Editing an antibody Fv against a DUF2922 protein

The starting design was an antibody Fv set against a DUF2922 domain-containing protein from Natronincola peptidivorans, possibly a single domain of that protein. All structures and binding outcomes here came from computation, and none was measured.

Target sequence: MNRRLRLLFKTTEGRTVALNIADPKDNLEVSEVQQAMQIILDENAVQTSYGELDEIHSAYIIETTTDTLIEAV

Starting design: VH: QVQLQQSGAEVKKPGESLKISCEASGYKSTNLQIGWVRQMPGKGLEWMGIIYMEDSETRYSPPFQGQVTITADRSITTAYLEWSSLKASDTAMYYCARVRKYMGSLQLDPWGQGTLVTVSS VL: DIQMTQSPDSLAVSLGERATINCESSQTLYSSRHKSNYLAWYQQKPGQPPKLLISWAKVRRSGVPDRFSGSGSGTSFTLTISSLQAEDVAVYYCQQAKELPLTFGQGTRLEIK

Computed backbone of the complex, before any changes:
């Protein structure tokens, strides 16, 4: 099972952009995600084509499983 | 990021009109909300109201409804706080602040430097 | 409207000691949908605008020293300064961040004993 943490921000130009974090810990607290997103905003470390990151929009976990129906040789 | 620059201190007499400003710099988004907060001498913080810069919609705290007018000029990203007839009780520090909404939470950051309004005979 | 009450109104604490400020809301600030409390803490030093210290009851803003911490849930919240420094002399305000009109606690003046 692959797990990703997706962080969504709004930019100064009003667009929504995503940052994806691989292999987030299993017992992730909302406050830990909020802290991480606030640090990302405050450090202004991410360049986007749509302006600077400006607002915290949302965050969620994506889990993906794969059932192989036909195996390669 | 966004910085808020307020107009300078004012000394006025009762009955005079006044319009003070809060200019947001470094921000071009239509998603900017500016709130106004009063602090009377030696007192705490009082929420006055908010303007949504995108459509100039306003929401006032009940004690301030009809007592002041919040307006905006989108072309220069500036919000205003206006009195048509000042009272001595309007003597206070007035702050503007950006209202930011993070996952449902309404927070005030950054703040302007404040505008001191003194109303005396 | 949500009413906010702080205690104490003033507090004197020796350098290096713990300071504790309490805040109570007339309604719950907890959201089960977002699993968060909609409470903010501000610091206001003399002659300065307020500064946002803590969001969602316990999340420090970048640049805020880790001696500042927030706790609590529902209607009861606490700001703690674990080892008071001279620059921490200020008035502290809690603010419910749940709904308009926003409301603040009356403030707590923190001084060096």
């Amino acid at each position: 099972m692959n797990r990703r943490l997706r962080l969504l921000f709004k930019t100064t130009e009003g667009r929504t952009v995503a940052l994806n974090i691989a292999d987030p810990k299993d017992n992730l607290e909302v406050s830990e995600v909020q802290q991480a997103m606030q640090i990302i905003l405050d450090e202004n470390a991410v360049q986007t084509s749509y302006g600077e990151l400006d607002e915290i929009h949302s965050a969620y976990i994506i889990e993906t499983t794969t059932d192989t129906l036909i195996e390669a040789v | 990021q966004v910085q808020l620059q307020q107009s300078g201190a004012e000394v006025k007499k009762p009955g005079e009109s006044l319009k003070i400003s809060c200019e947001a710099s470094g921000y071009k988004s239509t998603n900017l909300q500016i709130g106004w907060v009063r602090q009377m001498p030696g007192k705490g913080l009082e929420w006055m109201g908010i303007i949504y810069m995108e459509d100039s919609e306003t929401r006032y705290s009940p004690p301030f409804q009809g007592q002041v007018t919040i307006t905006a000029d989108r072309s220069i990203t500036t919000a205003y706080l206006e009195w048509s007839s000042l009272k001595a009780s309007d003597t206070a520090m007035y702050y503007c602040a950006r209202v930011r909404k993070y996952m449902g939470s309404l927070q005030l950051d950054p703040w302007g430097q404040g505008t001191l309004v003194t109303v005396s005979s | 409207d949500i009413q906010m009450t702080q205690s104490p109104d003033s507090l004197a604490v020796s350098l290096g000691e713990r300071a504790t400020i309490n805040c109570e809301s007339s309604q719950t600030l907890y959201s089960s949908r977002h699993k968060s409390n909609y409470l903010a803490w501000y610091q206001q030093k003399p002659g300065q605008p307020p500064k946002l210290l803590i969001s969602w009851a316990k999340v420090r803003r970048s640049g805020v020293p880790d001696r500042f911490s927030g706790s609590g849930s529902g209607t009861s919240f606490t700001l703690t300064i674990s080892s008071l420094q001279a620059e921490d002399v200020a008035v502290y305000y809690c603010q419910q961040a749940k709904e308009l009109p926003l409301t603040f606690g009356q403030g707590t003046r923190l001084e060096i004993k």

Residues are numbered sequentially along each chain, not by an antibody scheme. Binder residues are marked heavy or light.

In the starting model, the heavy chain covered a target strand and a nearby loop. From CDR-H3, heavy Arg98 formed salt bridges with target Asp54 and Glu55, heavy Arg100 engaged Asp54, and heavy Tyr102 and Met103 lay against target Ile56. From CDR-H1, heavy Tyr27 rested on target Asp54 and heavy Ser29 on target Thr12. The light chain ran along the target's helical face, from Val30 to Glu43, using CDR-L1 and CDR-L2. Each round edited the best design so far, called the incumbent, and was compared with it.

Round 1. The binder with heavy N31L was predicted to match the incumbent. Heavy Asn31, in CDR-H1, had only grazed target Lys10 and Glu55, and the leucine only grazed target Gly14. Neither side chain was much engaged, which probably explains why trading a polar amide for a hydrophobic group mattered so little. The edit was not kept.

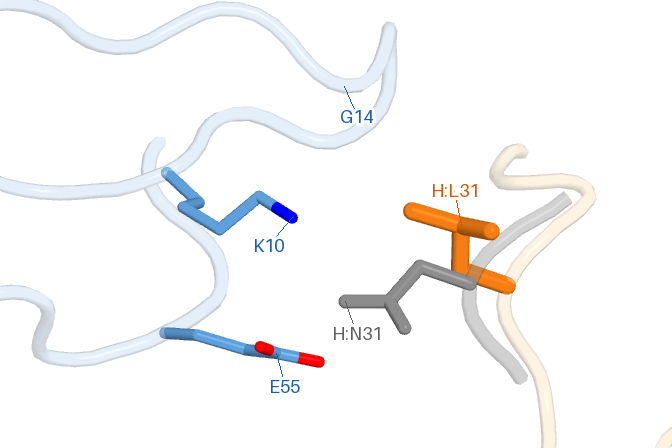
Heavy N31L with target Lys10, Gly14 and Glu55, showing the old side chain in gray, the new one in orange and target residues in blue. Each close-up shows one of several predicted models, with close polar atoms joined by dashes; the text follows the consensus of the predictions, so the two can differ.

Round 2. Heavy R98P versus the incumbent: weaker predicted binding. Heavy Arg98 had paired its positive charge with target Asp54 and Glu55, and the proline variant could not be placed reliably on the target. Proline removes the charge and also restricts the backbone at the base of CDR-H3, so either effect could have been responsible. The arginine stayed.

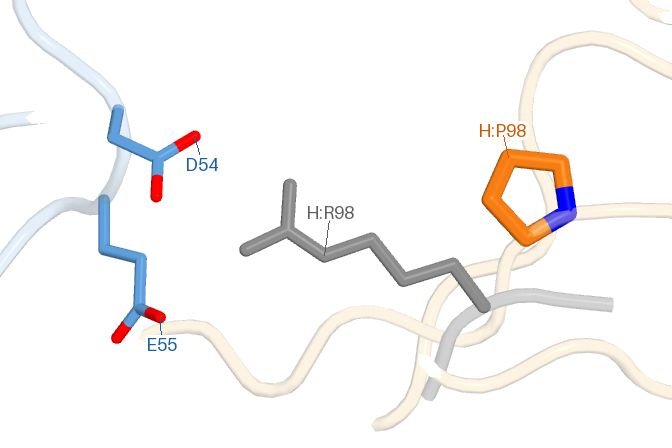
Heavy R98P with target Asp54 and Glu55.

Round 3. The variant with heavy S29T and heavy Y102D was set against the incumbent, and its predicted binding was far superior. In CDR-H1, heavy Thr29 still lay against target Thr12 but lacked the serine's backbone-to-backbone hydrogen bond. In CDR-H3, heavy Tyr102 had leaned on target Leu41, Glu55 and Ile56; the aspartate kept the Ile56 contact and added a hydrogen bond to its backbone. A short acceptor may suit an exposed strand backbone better than a bulky ring, though the credit could not be divided between the edits. Elsewhere, light Arg61 gained a hydrogen bond to target Gln38, and heavy Arg100 lost its salt bridge to target Asp54. Both edits were carried forward.

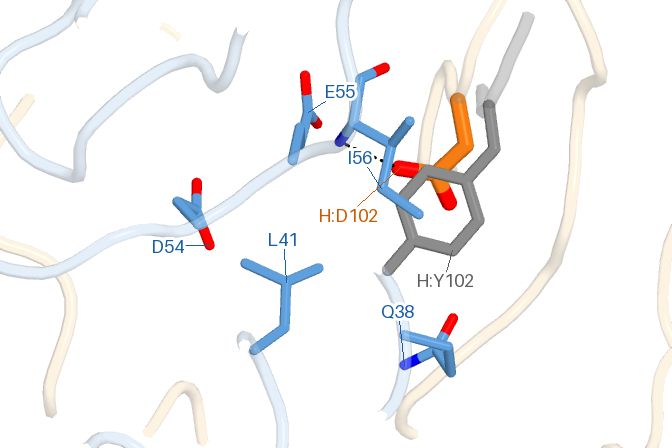
Heavy Y102D with target Gln38, Leu41, Asp54, Glu55 and Ile56.

Round 4. Taken on its own, heavy N31L appeared binding-neutral in the model. In this incumbent heavy Asn31 had no consistent contact with the target, and the leucine merely brushed target Thr12, Glu13 and Gly14. There seemed to be little to lose and little gained, and the incumbent stood.

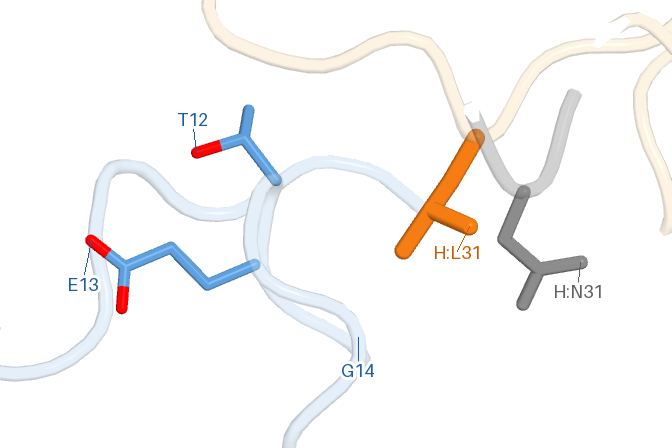
Heavy N31L with target Thr12, Glu13 and Gly14.

Round 5. The computed verdict on light S36N with light S62N was greatly reduced binding. Light Asn36, in CDR-L1, hydrogen-bonded to target Gln34 just as the serine had. Light Asn62, in CDR-L2, still touched target Asp42 but lost the serine's hydrogen bond to it. Light Lys35 also left target Val30, and light Arg61 lost its bond to target Gln38. The larger amides may have disturbed the fit along the helix, although neither edit was tested alone. Both serines stayed.

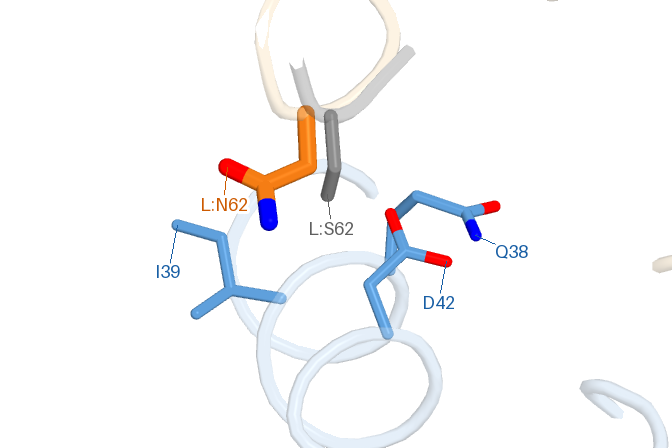
Light S62N with target Gln38, Ile39 and Asp42.

Round 6. It seemed that heavy D102I with light S36L left predicted affinity far lower. Heavy Asp102 had hydrogen-bonded to the backbone of target Ile56, and light Ser36 to target Gln34. Neither hydrocarbon side chain can make such a bond, so polar anchors were plausibly lost on both chains at once. The variant had no dependable bound arrangement in which to check this, and it was dropped.

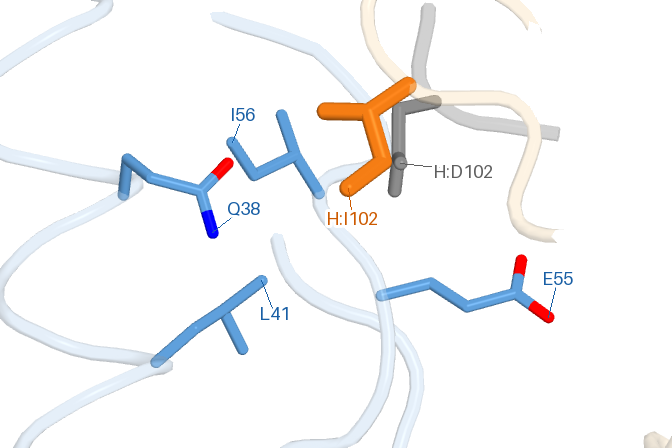
Heavy D102I with target Gln38, Leu41, Glu55 and Ile56.

Round 7. The binder with heavy T30R was predicted to outbind the incumbent. Heavy Thr30 had made no lasting contact, whereas the arginine lay against target Glu13 and formed a backbone-to-backbone hydrogen bond with target Thr12. A long, positive side chain suits an acidic neighbor, although no salt bridge appeared. Next door, heavy Asn31 now touched target Lys10 and hydrogen-bonded to target Asp54 and the backbone of Thr11, while light Ser62 eased its contact with target Asp42. The gain probably came from CDR-H1 seating more closely as a whole. This became the incumbent.

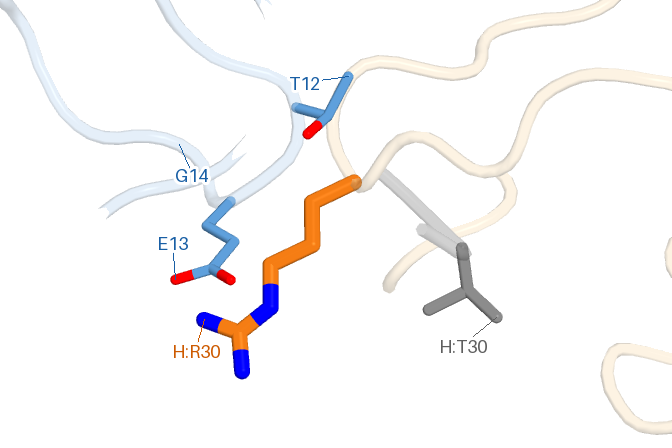
Heavy T30R with target Thr12, Glu13 and Gly14, the old binder laid onto the new pose.

Round 8. Heavy N31L versus the incumbent: weaker computed binding. Heavy Asn31 now sat against target Lys10 and Glu55 and bonded to Thr11 and Asp54, while the leucine only skimmed Lys10. Heavy Lys101 also lost a backbone hydrogen bond to target Glu55, and light Trp56 left target Gln38. An edit that had been harmless before was now costly, apparently because it gave up real contacts and supplied almost none. It was rejected.

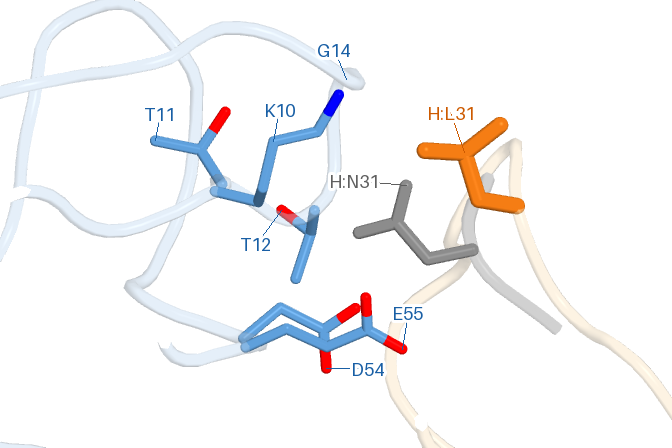
Heavy N31L with target Lys10, Thr11, Thr12, Gly14, Asp54 and Glu55.

Round 9. The variant with heavy N31H and light R61S was set against the incumbent, and its modelled binding was far inferior. The histidine made none of the asparagine's hydrogen bonds and only brushed target Gly14. Light Arg61 had lain along target Gln38 and hydrogen-bonded to it; the serine, presumably too short, held nothing. Heavy Tyr27 also came away from target Thr12 and Asp54, and heavy Arg100 lost its bond to the Asp54 backbone, though heavy Thr29 gained one to the Thr12 backbone. Either edit could have driven the decline, and neither was kept.

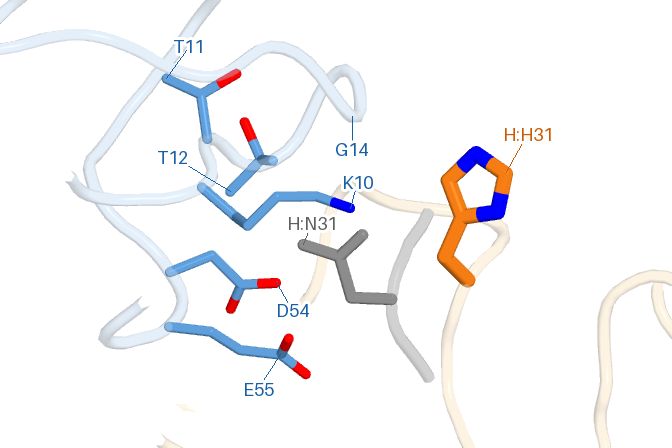
Heavy N31H with target Lys10, Thr11, Thr12, Gly14, Asp54 and Glu55.

Round 10. Taken on its own, heavy N31D appeared to disfavor predicted binding strongly. The model found no convincing placement for the variant. Aspartate has nearly the shape of asparagine, but its side chain cannot donate a hydrogen bond to target Asp54 or the Thr11 backbone, and it would bring negative charge close to Asp54 and Glu55. That mismatch was the likely cause. The incumbent was unchanged.

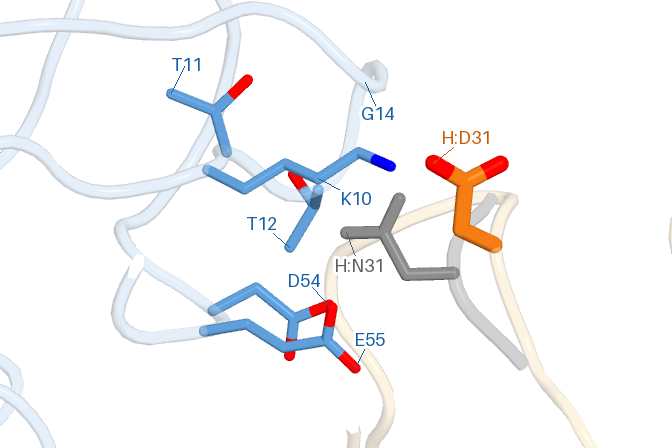
Heavy N31D with target Lys10, Thr11, Thr12, Gly14, Asp54 and Glu55, the variant laid onto the earlier design's pose.

Round 11. The predicted verdict on heavy Q33R was improved binding. Heavy Gln33, in CDR-H1, had no regular partner on the target, while the arginine formed a salt bridge with target Glu55. Its extra reach and positive charge apparently put an idle position to work on the acidic patch, even as heavy Asn31 slipped off target Lys10. The edit was carried forward.

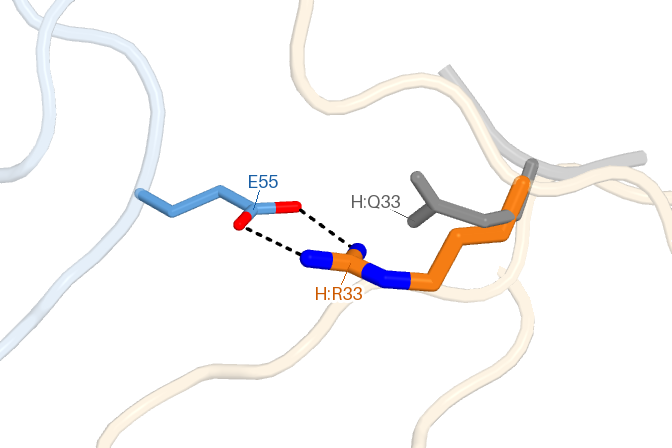
Heavy Q33R with target Glu55.

Round 12. It seemed that heavy N31D with heavy D102M left computed affinity much lower. Heavy Asp31 found a salt bridge with target Lys10 but gave up the asparagine's bonds to Thr11 and Asp54. Heavy Met102 rested on target Glu55 and Ile56 without the aspartate's bond to the strand backbone. Heavy Arg30 lost its hold on target Thr12 and Glu13, and heavy Thr29 its bond to Asp54. Gains elsewhere, including a restored salt bridge from heavy Arg100 to target Asp54, evidently did not compensate. The pair was discarded.

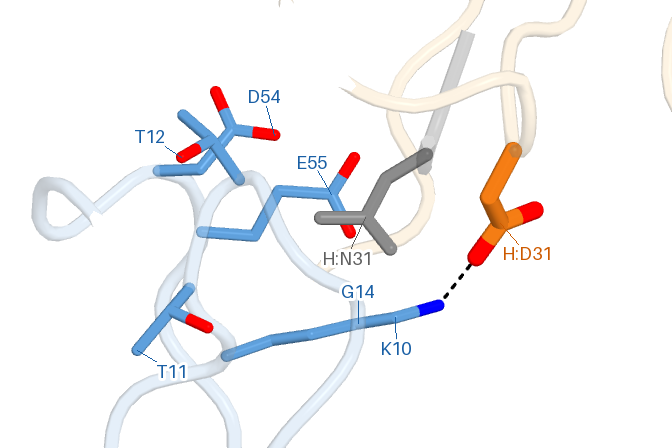
Heavy N31D with target Lys10, Thr11, Thr12, Gly14, Asp54 and Glu55.

Round 13. The binder with light S55A was expected to match the incumbent. This framework position, just before CDR-L2, made only glancing contact with target Gln38 as either serine or alanine. The hydroxyl seemed to contribute little, and the edit was not adopted.

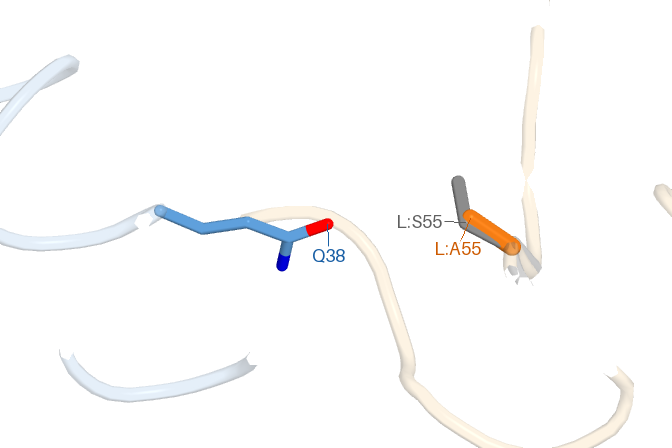
Light S55A with target Gln38.

Round 14. Light H34F versus the incumbent: equivalent predicted binding. Light His34, in CDR-L1, had skimmed target Val30 and His57. The phenylalanine settled against target Ser58, and heavy Met103 added contacts with target Gln34 and Ser58. The extra contact brought no clear benefit, perhaps because these small or polar partners offered little hydrophobic surface. The histidine stayed.

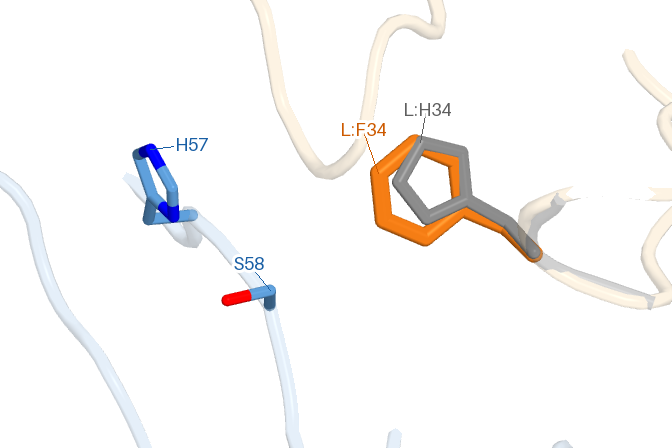
Light H34F with target His57 and Ser58.

Round 15. The heavy N31L variant was set against the incumbent, and its predicted binding was indistinguishable. The asparagine's hydrogen bonds to target Thr11 and Asp54 were lost, but this time the leucine nestled against target Lys10, Asp54 and Glu55. Heavy Gln1 also gained a hydrogen bond to target Asn44. These contacts, absent in round 8, may have offset the loss, so the asparagine's bonds were not indispensable in every setting. The incumbent stood.

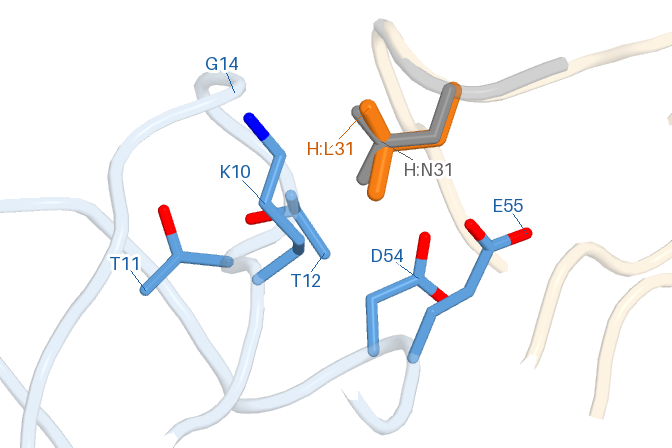
Heavy N31L with target Lys10, Thr11, Thr12, Gly14, Asp54 and Glu55.

Round 16. Taken on its own, light K58S appeared binding-neutral by computation. Light Lys58, in CDR-L2, had rested on target Ser31, which the shorter serine hardly reached. The lysine had formed no salt bridge, so its charge and length probably mattered little here. The edit was not kept.

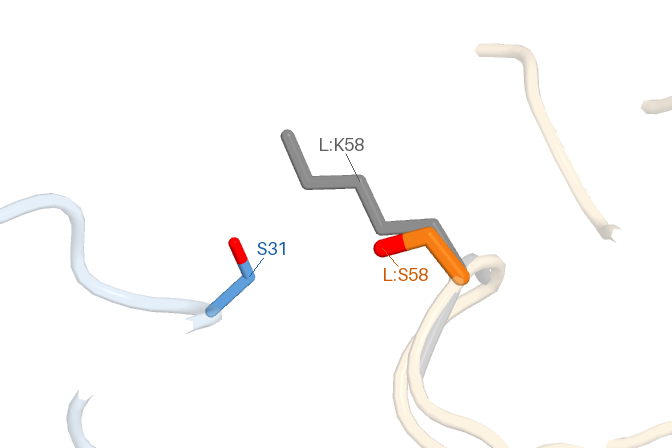
Light K58S with target Ser31.

Round 17. The modelled verdict on heavy R33Y with heavy R100Y was sharply reduced binding. Heavy Arg33 had supplied a salt bridge to target Glu55, and heavy Arg100 a hydrogen bond to the backbone of target Asp54. With tyrosines there, the binder's position on the target was uncertain. Replacing flexible, positive side chains with neutral rings probably suited the acidic patch poorly, though the share of each edit was unknown. Both arginines stayed.

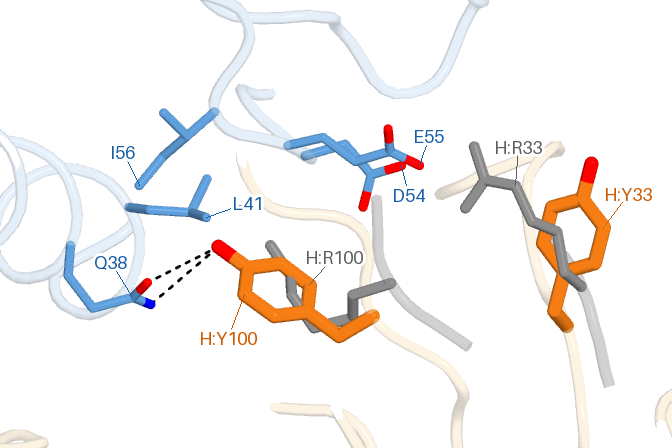
Heavy R100Y and heavy R33Y with target Gln38, Leu41, Asp54, Glu55 and Ile56.

Round 18. It seemed that heavy N31D left predicted affinity lower. The aspartate formed a salt bridge with target Lys10, as in round 12, but lost the asparagine's bonds to Thr11 and Asp54 and its contact with Glu55. The ion pair apparently could not repay those losses and the cost of a negative charge beside the acidic patch. The edit was rejected.

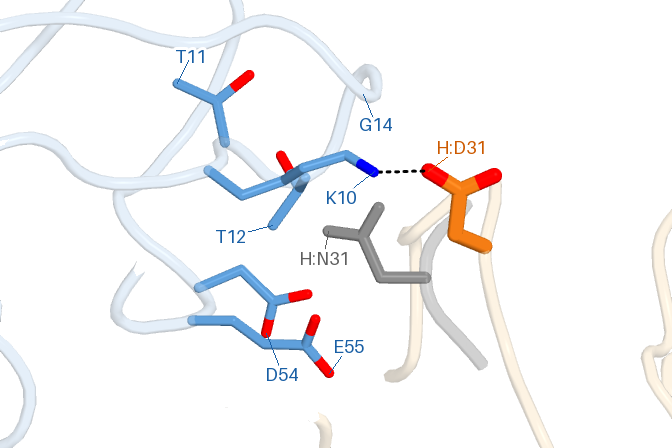
Heavy N31D with target Lys10, Thr11, Thr12, Gly14, Asp54 and Glu55.

The best design overall was the incumbent from round 11, carrying heavy S29T, T30R, Q33R and Y102D with the light chain unchanged. It was predicted to bind far better than the start, and its interface was modelled with confidence.

Final design: VH: QVQLQQSGAEVKKPGESLKISCEASGYKTRNLRIGWVRQMPGKGLEWMGIIYMEDSETRYSPPFQGQVTITADRSITTAYLEWSSLKASDTAMYYCARVRKDMGSLQLDPWGQGTLVTVSS VL: DIQMTQSPDSLAVSLGERATINCESSQTLYSSRHKSNYLAWYQQKPGQPPKLLISWAKVRRSGVPDRFSGSGSGTSFTLTISSLQAEDVAVYYCQQAKELPLTFGQGTRLEIK

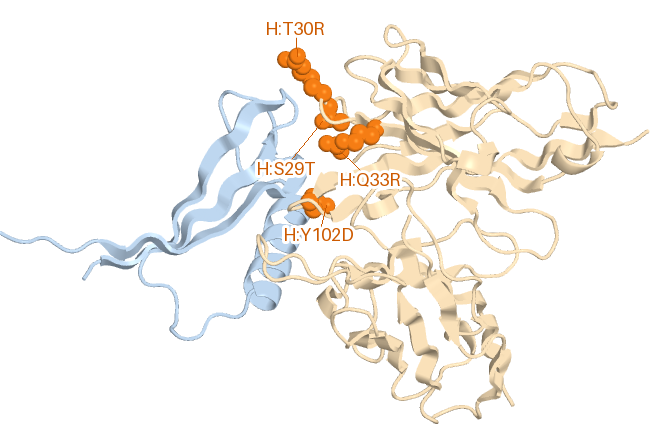
The whole final complex, with the target in pale blue, the binder in pale orange and the side chains that differ from the start as orange spheres.

The predictions favored a binder that met target Asp54 and Glu55 with positive charge and hydrogen-bond donors. Heavy Arg33 and Arg98 supplied the salt bridges, while heavy Tyr27, Thr29, Asn31 and Arg100 supplied hydrogen bonds. At the neighboring target loop they favored heavy Arg30, lying against Glu13 with its backbone bonded to Thr12. At heavy 31 a neutral amide fared best: leucine at most tied, and aspartate was disfavored even when it reached target Lys10. Along the strand, heavy Asp102 and Met103 bonded to the backbone of target Ile56. A short acceptor at heavy 102 looked preferable to a hydrophobic side chain, although that position was only ever edited alongside another.

On the helix, the predictions favored keeping small hydroxyl side chains at light 36 and 62, for target Gln34 and Asp42, and a long donor at light 61, for target Gln38, again on evidence from paired edits. Light 34, 55 and 58 tolerated the changes tried without benefiting. The changes to avoid, by these predictions, were stripping arginines from around the acidic patch, putting proline at heavy 98 or negative charge at heavy 31, and trading polar anchors for hydrophobic bulk.